Mutations in a nanobody against RsbW

The target is the bacterial serine/threonine-protein kinase RsbW.

Target sequence: MSQNRINLEIEIPTQTRYLGLIGNIGEQLARDLSGYAGDHDLLAYTLNLVLTEALSNVMKYAGSENQILRVCINIEADTLSIQVHDQGRGFDLDKLPSTEPESLSERGRGIFIMRQLMDSVDYRKTEAGNVLEMKKKLA

Starting nanobody, numbered sequentially along the chain: QLQLVESGGGLVQAGGSMRLSCAASGFNFIAFMGWHRQAPGKQRELVAKIVDRITNYDDSVKGRFTISRDNTKNTVYLQMNSLKVEDTAVYYCAAIDLVGRGASLYWGQGTQVTVSS

Predicted starting complex, target first:
Amino acid sequence: MSQNRINLEIEIPTQTRYLGLIGNIGEQLARDLSGYAGDHDLLAYTLNLVLTEALSNVMKYAGSENQILRVCINIEADTLSIQVHDQGRGFDLDKLPSTEPESLSERGRGIFIMRQLMDSVDYRKTEAGNVLEMKKKLA
Amino acid sequence: QLQLVESGGGLVQAGGSMRLSCAASGFNFIAFMGWHRQAPGKQRELVAKIVDRITNYDDSVKGRFTISRDNTKNTVYLQMNSLKVEDTAVYYCAAIDLVGRGASLYWGQGTQVTVSS
Repeated sequence: MSQNRINLEIEIPTQTRYLGLIGNIGEQLARDLSGYAGDHDLLAYTLNLVLTEALSNVMKYAGSENQILRVCINIEADTLSIQVHDQGRGFDLDKLPSTEPESLSERGRGIFIMRQLMDSVDYRKTEAGNVLEMKKKLA
Repeated sequence: QLQLVESGGGLVQAGGSMRLSCAASGFNFIAFMGWHRQAPGKQRELVAKIVDRITNYDDSVKGRFTISRDNTKNTVYLQMNSLKVEDTAVYYCAAIDLVGRGASLYWGQGTQVTVSS
């Protein structure tokens, strides 16, 4: 049961060199989360995996090169929410493979990873840009 | 049967090198592989991880340790160079398998690395 709202907003250039940084921030958040009764190591790696795959897919497919990505991580009422905002052309999440891939190196396995780890995954175009949103119930 | 088997640990003098291996069997789709270590009386800490092709290292091992993965063999390696007495710990392989019901974190049995001065 969460006692406080957590809200992190991070802006990074659209460059793969920052994937590790964002993944590590997610890990540390999970390890330091007070009141979480589940496995902190599993949550830490879940956040790292999901953030890394989400950012990698947006960087690869959204046409957002040379832009700033905005990453929002929110925990409120035992719901974890992650959003990645981009200003690119976007992509169609449903056209990427989401079924069980044959190997970790195959194209589209990031969507599979995100859908297996999160309760919902949605990517939508808005007037303010594109938003990849993922949610997970922590309790 | 899902299984992670570490190998390569042992005794080494400070300044030396050692390579750890972790072979995964029975896994369907491994999303994450990494190495943790636990020194006596301390909490288990991440040493190195590989997500897709992105590697990350704890600051205490950057430049000395290299993680690599052979996707065709579901095996992860940890090359440890310029070893220090502070690197003495039980080293654990960890993996997340995504096929089936939800994600599960699996740990190997651990392999002892002892660095003597």

All structures here are computer models, and the effects on binding are predicted from them rather than measured.

1. In the L98P/R101K variant, predicted binding is stronger than in the starting design, our first reference. In CDR3, Leu98 lies against target Phe112, Ile113, Gln116 and Leu117, whereas proline keeps only Ile113. Lys101 just grazes target Gln116, where arginine had no steady partner. These contacts do not explain the gain. Both mutations carry forward into the new reference.

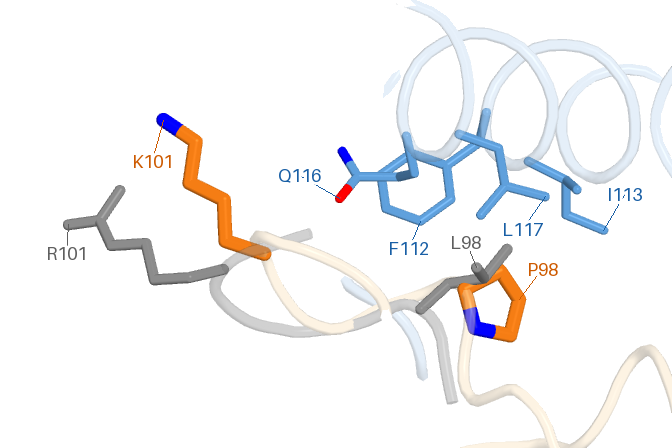
L98P and R101K, old side chains in gray and new in orange, with target Phe112, Ile113, Gln116 and Leu117 in blue. The close-ups each come from a single predicted structure, whose polar contacts are dashed; only those that persist from model to model count as bonds in the text.

2. For V51Y with L105W, the predicted outcome is a large loss of affinity. In CDR2, Val51 sits on target Asn48, Leu49 and Thr52. Tyrosine reaches further, hydrogen-bonding to target Glu53 and Arg109, and Trp105 in CDR3 adds a bond to target Asp39. However, binder Lys49 loses its bond to target Asn24, and framework His36 its packing against target Tyr45. The bigger rings may unsettle their neighbours.

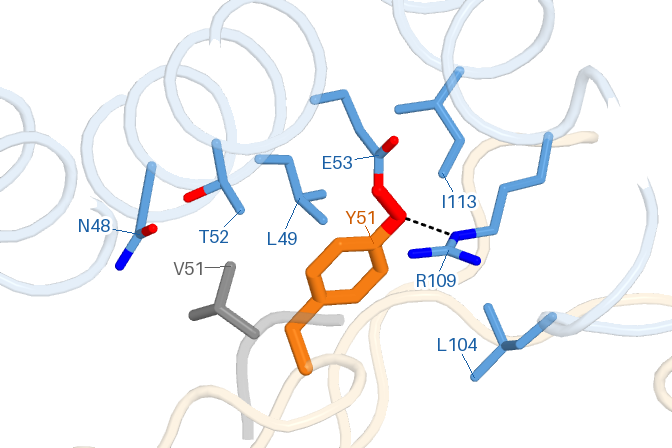
V51Y beside target Asn48, Leu49, Thr52, Glu53 and Arg109.

3. Introduced into the reference, V51I and V99P produce a loss in predicted binding. Ile51 is only one carbon larger than valine, yet it gives up target Thr52. In CDR3, Pro99 abandons valine's contacts with target Pro101 and Phe112 and merely brushes Gln116. Either loss of packing could be responsible.

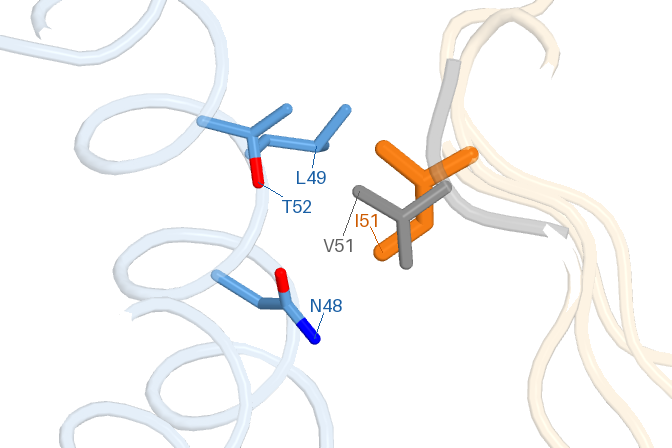
V51I with target Asn48, Leu49 and Thr52.

4. If A31F and I96E are introduced, binding is expected to weaken sharply. Ala31 in CDR1 rests on target Leu49 and Ile113, and Ile96 in CDR3 on target Leu42 and Tyr45. The variant cannot be placed reliably, so its contacts are unknown. Crowding by the ring or burial of the carboxylate would each be a plausible cause.

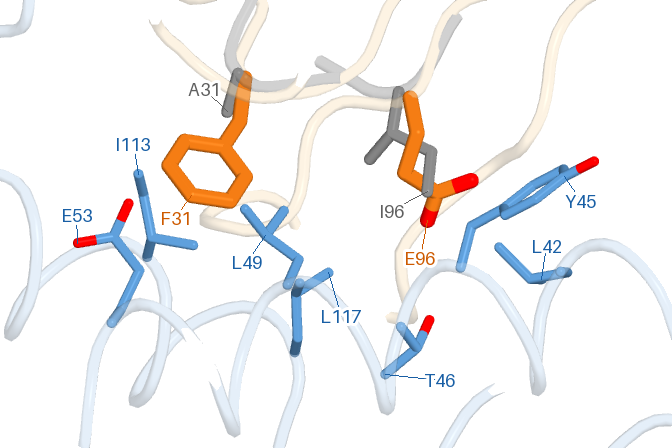
A31F and I96E laid onto the earlier design's pose, near target Leu42, Tyr45, Leu49 and Ile113.

5. The P98F/A103G variant is predicted to bind more strongly than the reference. Where proline met only target Ile113, Phe98 spans the hydrophobic Leu49, Ile113 and Leu117, and its backbone bonds to Gln116. Gly103, like alanine, makes only glancing contacts, but its flexibility may help CDR3 settle: binder Lys101 now hydrogen-bonds to the target backbone at Arg115 and Met118, and binder Gly102 makes a main-chain bond with Gln116. The pair joins the reference.

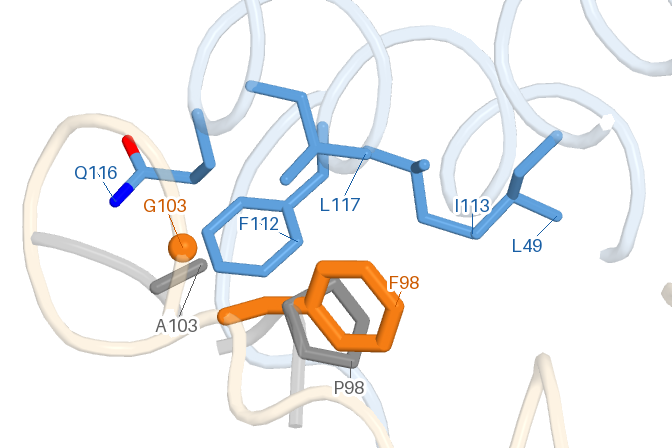
P98F and A103G with target Leu49, Ile113, Gln116 and Leu117.

6. For I96L, F98L and K101R together, the prediction is a large drop in affinity. Leu96 leaves target Leu42 and Tyr45 for Leu117, Leu98 trades target Leu49 for Phe112, and Arg101 loses lysine's bonds to the target backbone. Binder Ala31 and Val51 shed contacts too. Hydrophobicity and charge are broadly conserved, so shape probably matters here.

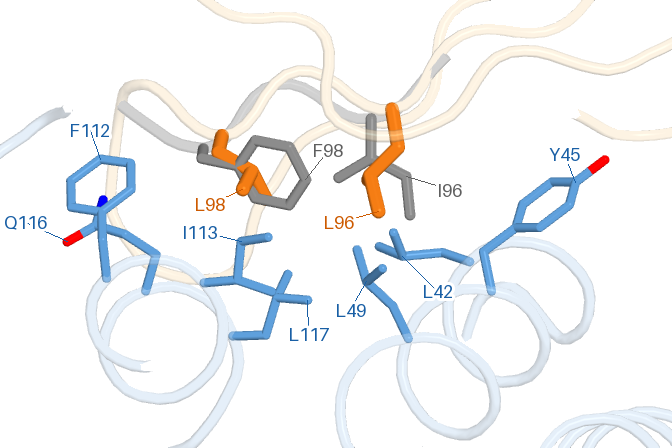
F98L and I96L among target Leu42, Tyr45, Leu49, Phe112 and Leu117.

7. Placed in the reference, F32M and K101R produce a large loss in computed binding. In CDR1, Met32 keeps phenylalanine's contact with target Tyr45 and adds Leu49. Arg101 exchanges lysine's backbone partners for a salt bridge to target Asp119, while binder Lys49 loses target Asn24. The new contacts apparently cannot make up for the missing ring, the lost hydrogen bonds, or both.

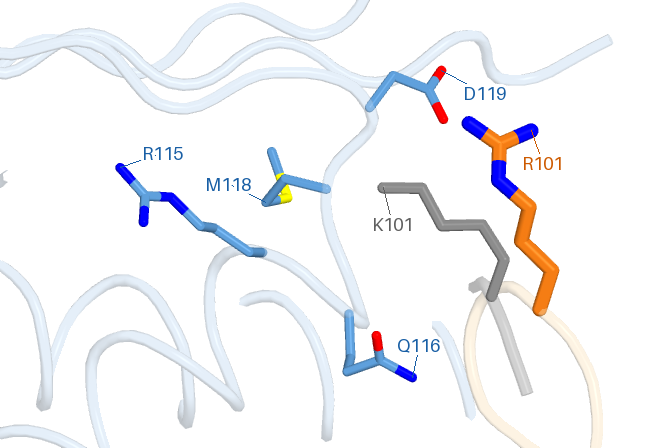
K101R with target Arg115, Gln116, Met118 and Asp119.

8. If N28D, K49S and R53G are introduced, binding is predicted to weaken. Position 28 in CDR1 has no stable contact either way. In CDR2, serine loses Lys49's hydrogen bond to target Asn24 and salt bridge to Glu27, and glycine removes Arg53's bridge to target Glu106. Losing these polar links is the likeliest cost.

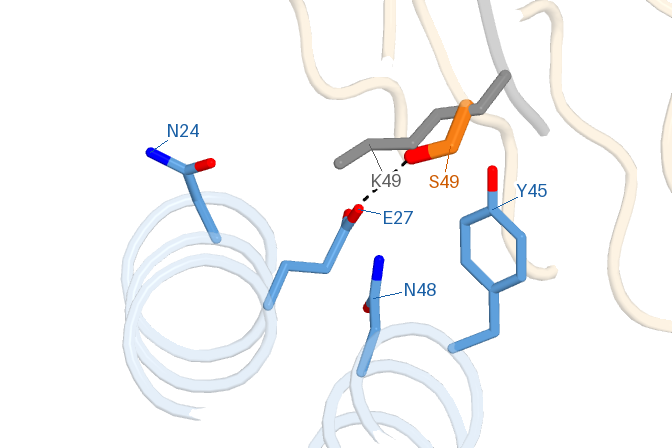
K49S with target Asn24, Glu27, Tyr45 and Asn48.

9. In the F29Q/K101H/G103E variant, modelled binding is much weaker than in the reference. Phe29 in CDR1 covers target Pro101, Arg109, Phe112 and Ile113, while glutamine only skims the surface. Glu103 gains target Leu42 and a salt bridge to Lys136, but His101 disengages, and binder Phe98 and Gly102 lose their backbone bonds to target Gln116. That looks like a poor exchange.

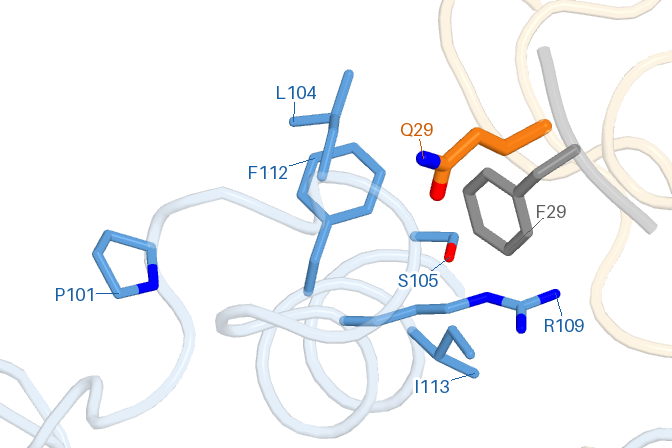
F29Q near target Pro101, Arg109, Phe112 and Ile113.

10. For V51Y with G103V, the computed outcome is a large loss of affinity. Val103 adds packing against target Leu117. Tyr51 again bonds to target Glu53 and Arg109, and again binder Lys49 lets go of target Asn24. The repetition casts suspicion on the tyrosine, although it is never tested alone.

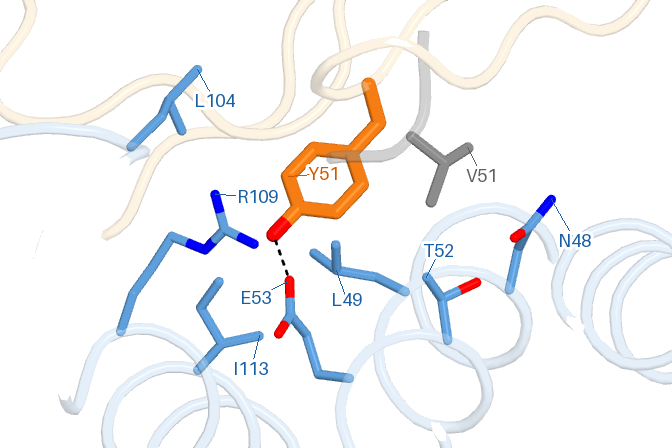
V51Y with target Leu49, Thr52, Glu53, Arg109 and Ile113.

11. Added to the reference, I96L and G103D reduce predicted binding. Leu96 once more moves from target Leu42 and Tyr45 to Leu117. Asp103, like glutamate earlier, pairs with target Lys136 while the same two backbone bonds to target Gln116 disappear. An acid here may pull CDR3 out of register.

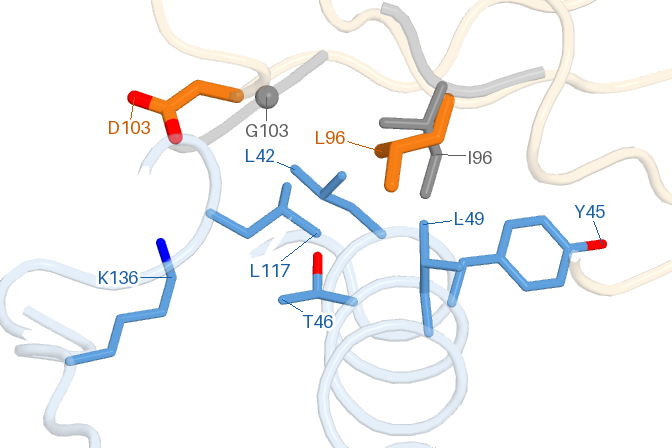
I96L and G103D with target Leu42, Tyr45, Leu117 and Lys136.

12. If F29E, D52T and G100K are introduced, binding is expected to improve. Glu29 trades phenylalanine's broad packing for a salt bridge with target Arg109. In CDR2, threonine removes a negative charge next to target Glu53 and packs against both that residue and the target's own Thr52. Lys100, like glycine, only grazes target Gln116, and binder Phe98 slips off target Leu49. Better charge matching is a plausible explanation, and all three mutations enter the reference.

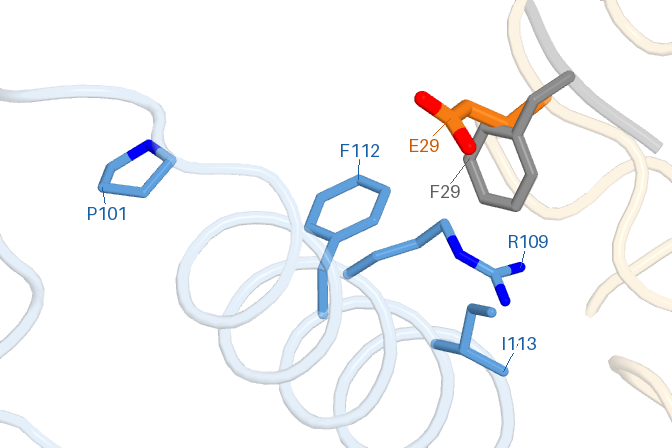
F29E with target Pro101, Arg109, Phe112 and Ile113.

13. In the K101R/G103A variant, predicted binding is weaker than in the reference. Arg101 keeps the bonds to the target backbone and adds one at Asp119, but no longer lies against Gln116. Ala103 touches as lightly as glycine. The cost may be indirect, since binder Arg53, Phe98 and Val99 lose their links to target Glu106, Phe112 and Gln116, respectively.

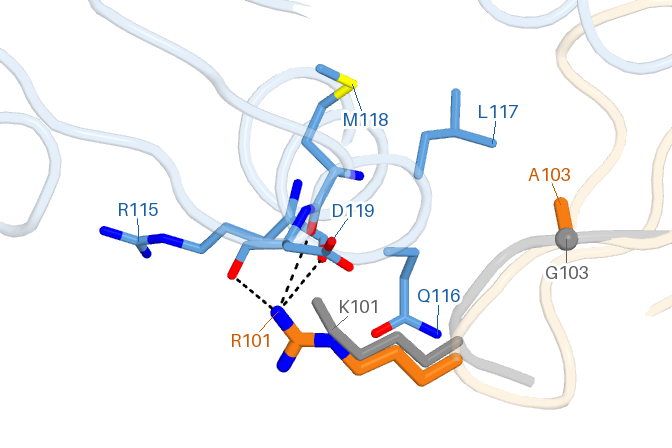
K101R and G103A beside target Arg115 through Asp119.

14. For I96M with L105W, the prediction is a steep fall in affinity. Met96 keeps target Tyr45 but swaps Leu42 for Leu117. Trp105 retains target Leu42 and Tyr45 but loses leucine's contact with Asp41. This helical patch seems to suit the original branched side chains better.

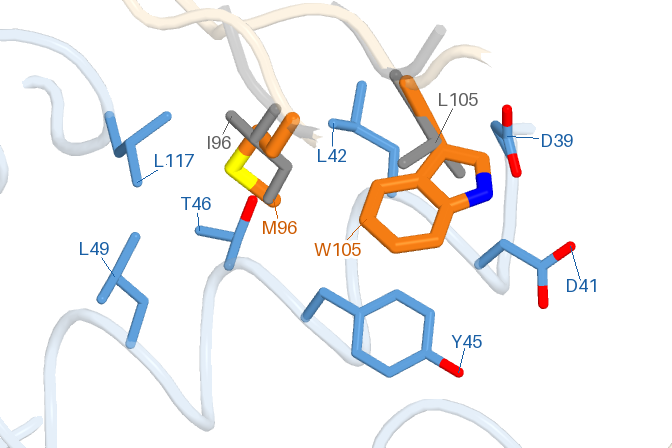
I96M and L105W with target Asp41, Leu42, Tyr45 and Leu117.

15. Introduced together, K49T, T52L and L105I produce a loss in modelled binding. Thr49, like serine, cannot keep lysine's bonds to target Asn24 and Glu27. Binder Leu52 holds target Glu53 but loses target Thr52. Ile105 has the same partners as leucine, so the CDR2 mutations are the more obvious suspects.

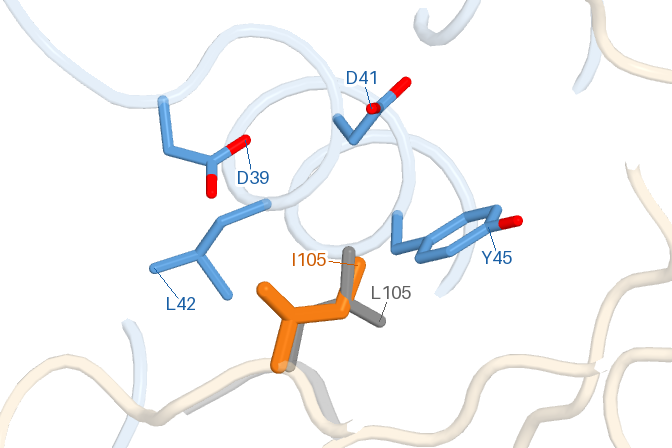
L105I with target Asp39, Asp41, Leu42 and Tyr45.

16. If E29F, T52D and L105F are introduced, binding is predicted to weaken. Phe29 recovers hydrophobic packing but gives up its salt bridge to target Arg109. Binder Asp52 takes over that bridge, while bringing a negative charge back beside target Glu53. Phe105 gains no partner over leucine. The returning repulsion may contribute.

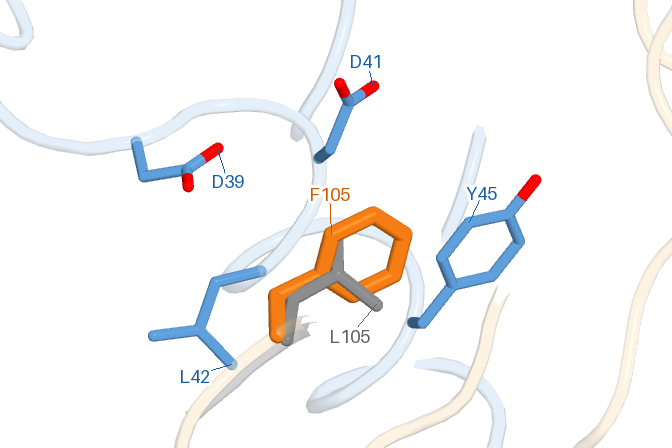
L105F with target Asp39, Asp41, Leu42 and Tyr45.

17. In the T52D/K100G variant, computed binding is weaker than in the reference. Asp52 bridges to target Arg109 but loses threonine's packing and sits close to target Glu53. Binder position 100 hardly meets the target in either form. With Glu29 unchanged, at least one of these reversions matters, and the contacts point toward position 52.

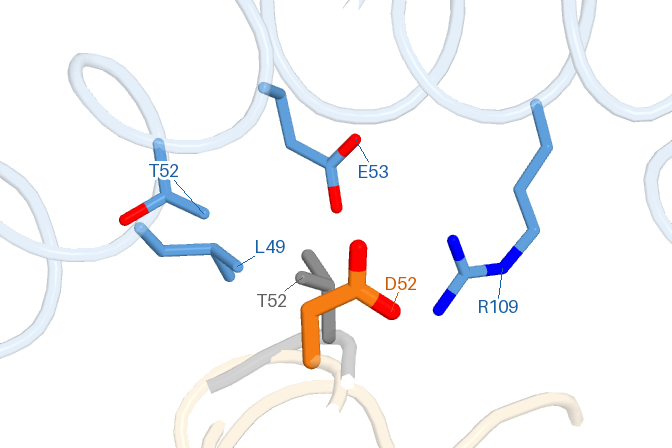
T52D with target Leu49, Thr52, Glu53 and Arg109.

The best design is variant 12, carrying F29E, D52T, L98F, G100K, R101K and A103G. It is predicted to bind far better than the start, with a confidently modelled interface.

Final sequence: QLQLVESGGGLVQAGGSMRLSCAASGFNEIAFMGWHRQAPGKQRELVAKIVTRITNYDDSVKGRFTISRDNTKNTVYLQMNSLKVEDTAVYYCAAIDFVKKGGSLYWGQGTQVTVSS

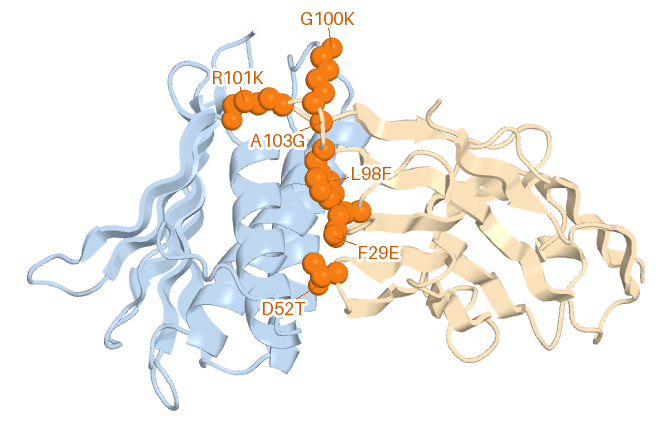
The final complex, target in pale blue and binder in pale orange, with side chains that differ from the start as orange spheres.

The predictions favor closely fitted hydrophobic side chains on the target's helices: binder Ile96 and Leu105 on target Leu42 and Tyr45, and binder Phe98 on target Phe112, Ile113 and Leu117. Binder Phe32 and His36 also hold Tyr45, while the small binder residues Ala31 and Val51 cover target Leu49. In CDR3, lysine at 101 and glycine at 103 accompany a network of hydrogen bonds to target Arg115, Gln116 and Met118.

They also favor matched charges, with binder Lys49, Arg53 and Glu29 facing target Glu27, Glu106 and Arg109, respectively, and a neutral threonine at binder position 52 beside target Glu53. Since mutations always came in groups, the cautions are inferences: avoid extra bulk at binder positions 31, 51 and 105, replacement of Ile96, a shortened Lys49, arginine at 101 and acids at 52 or 103. A new salt bridge seems a poor bargain when it costs the CDR3 backbone its hydrogen bonds.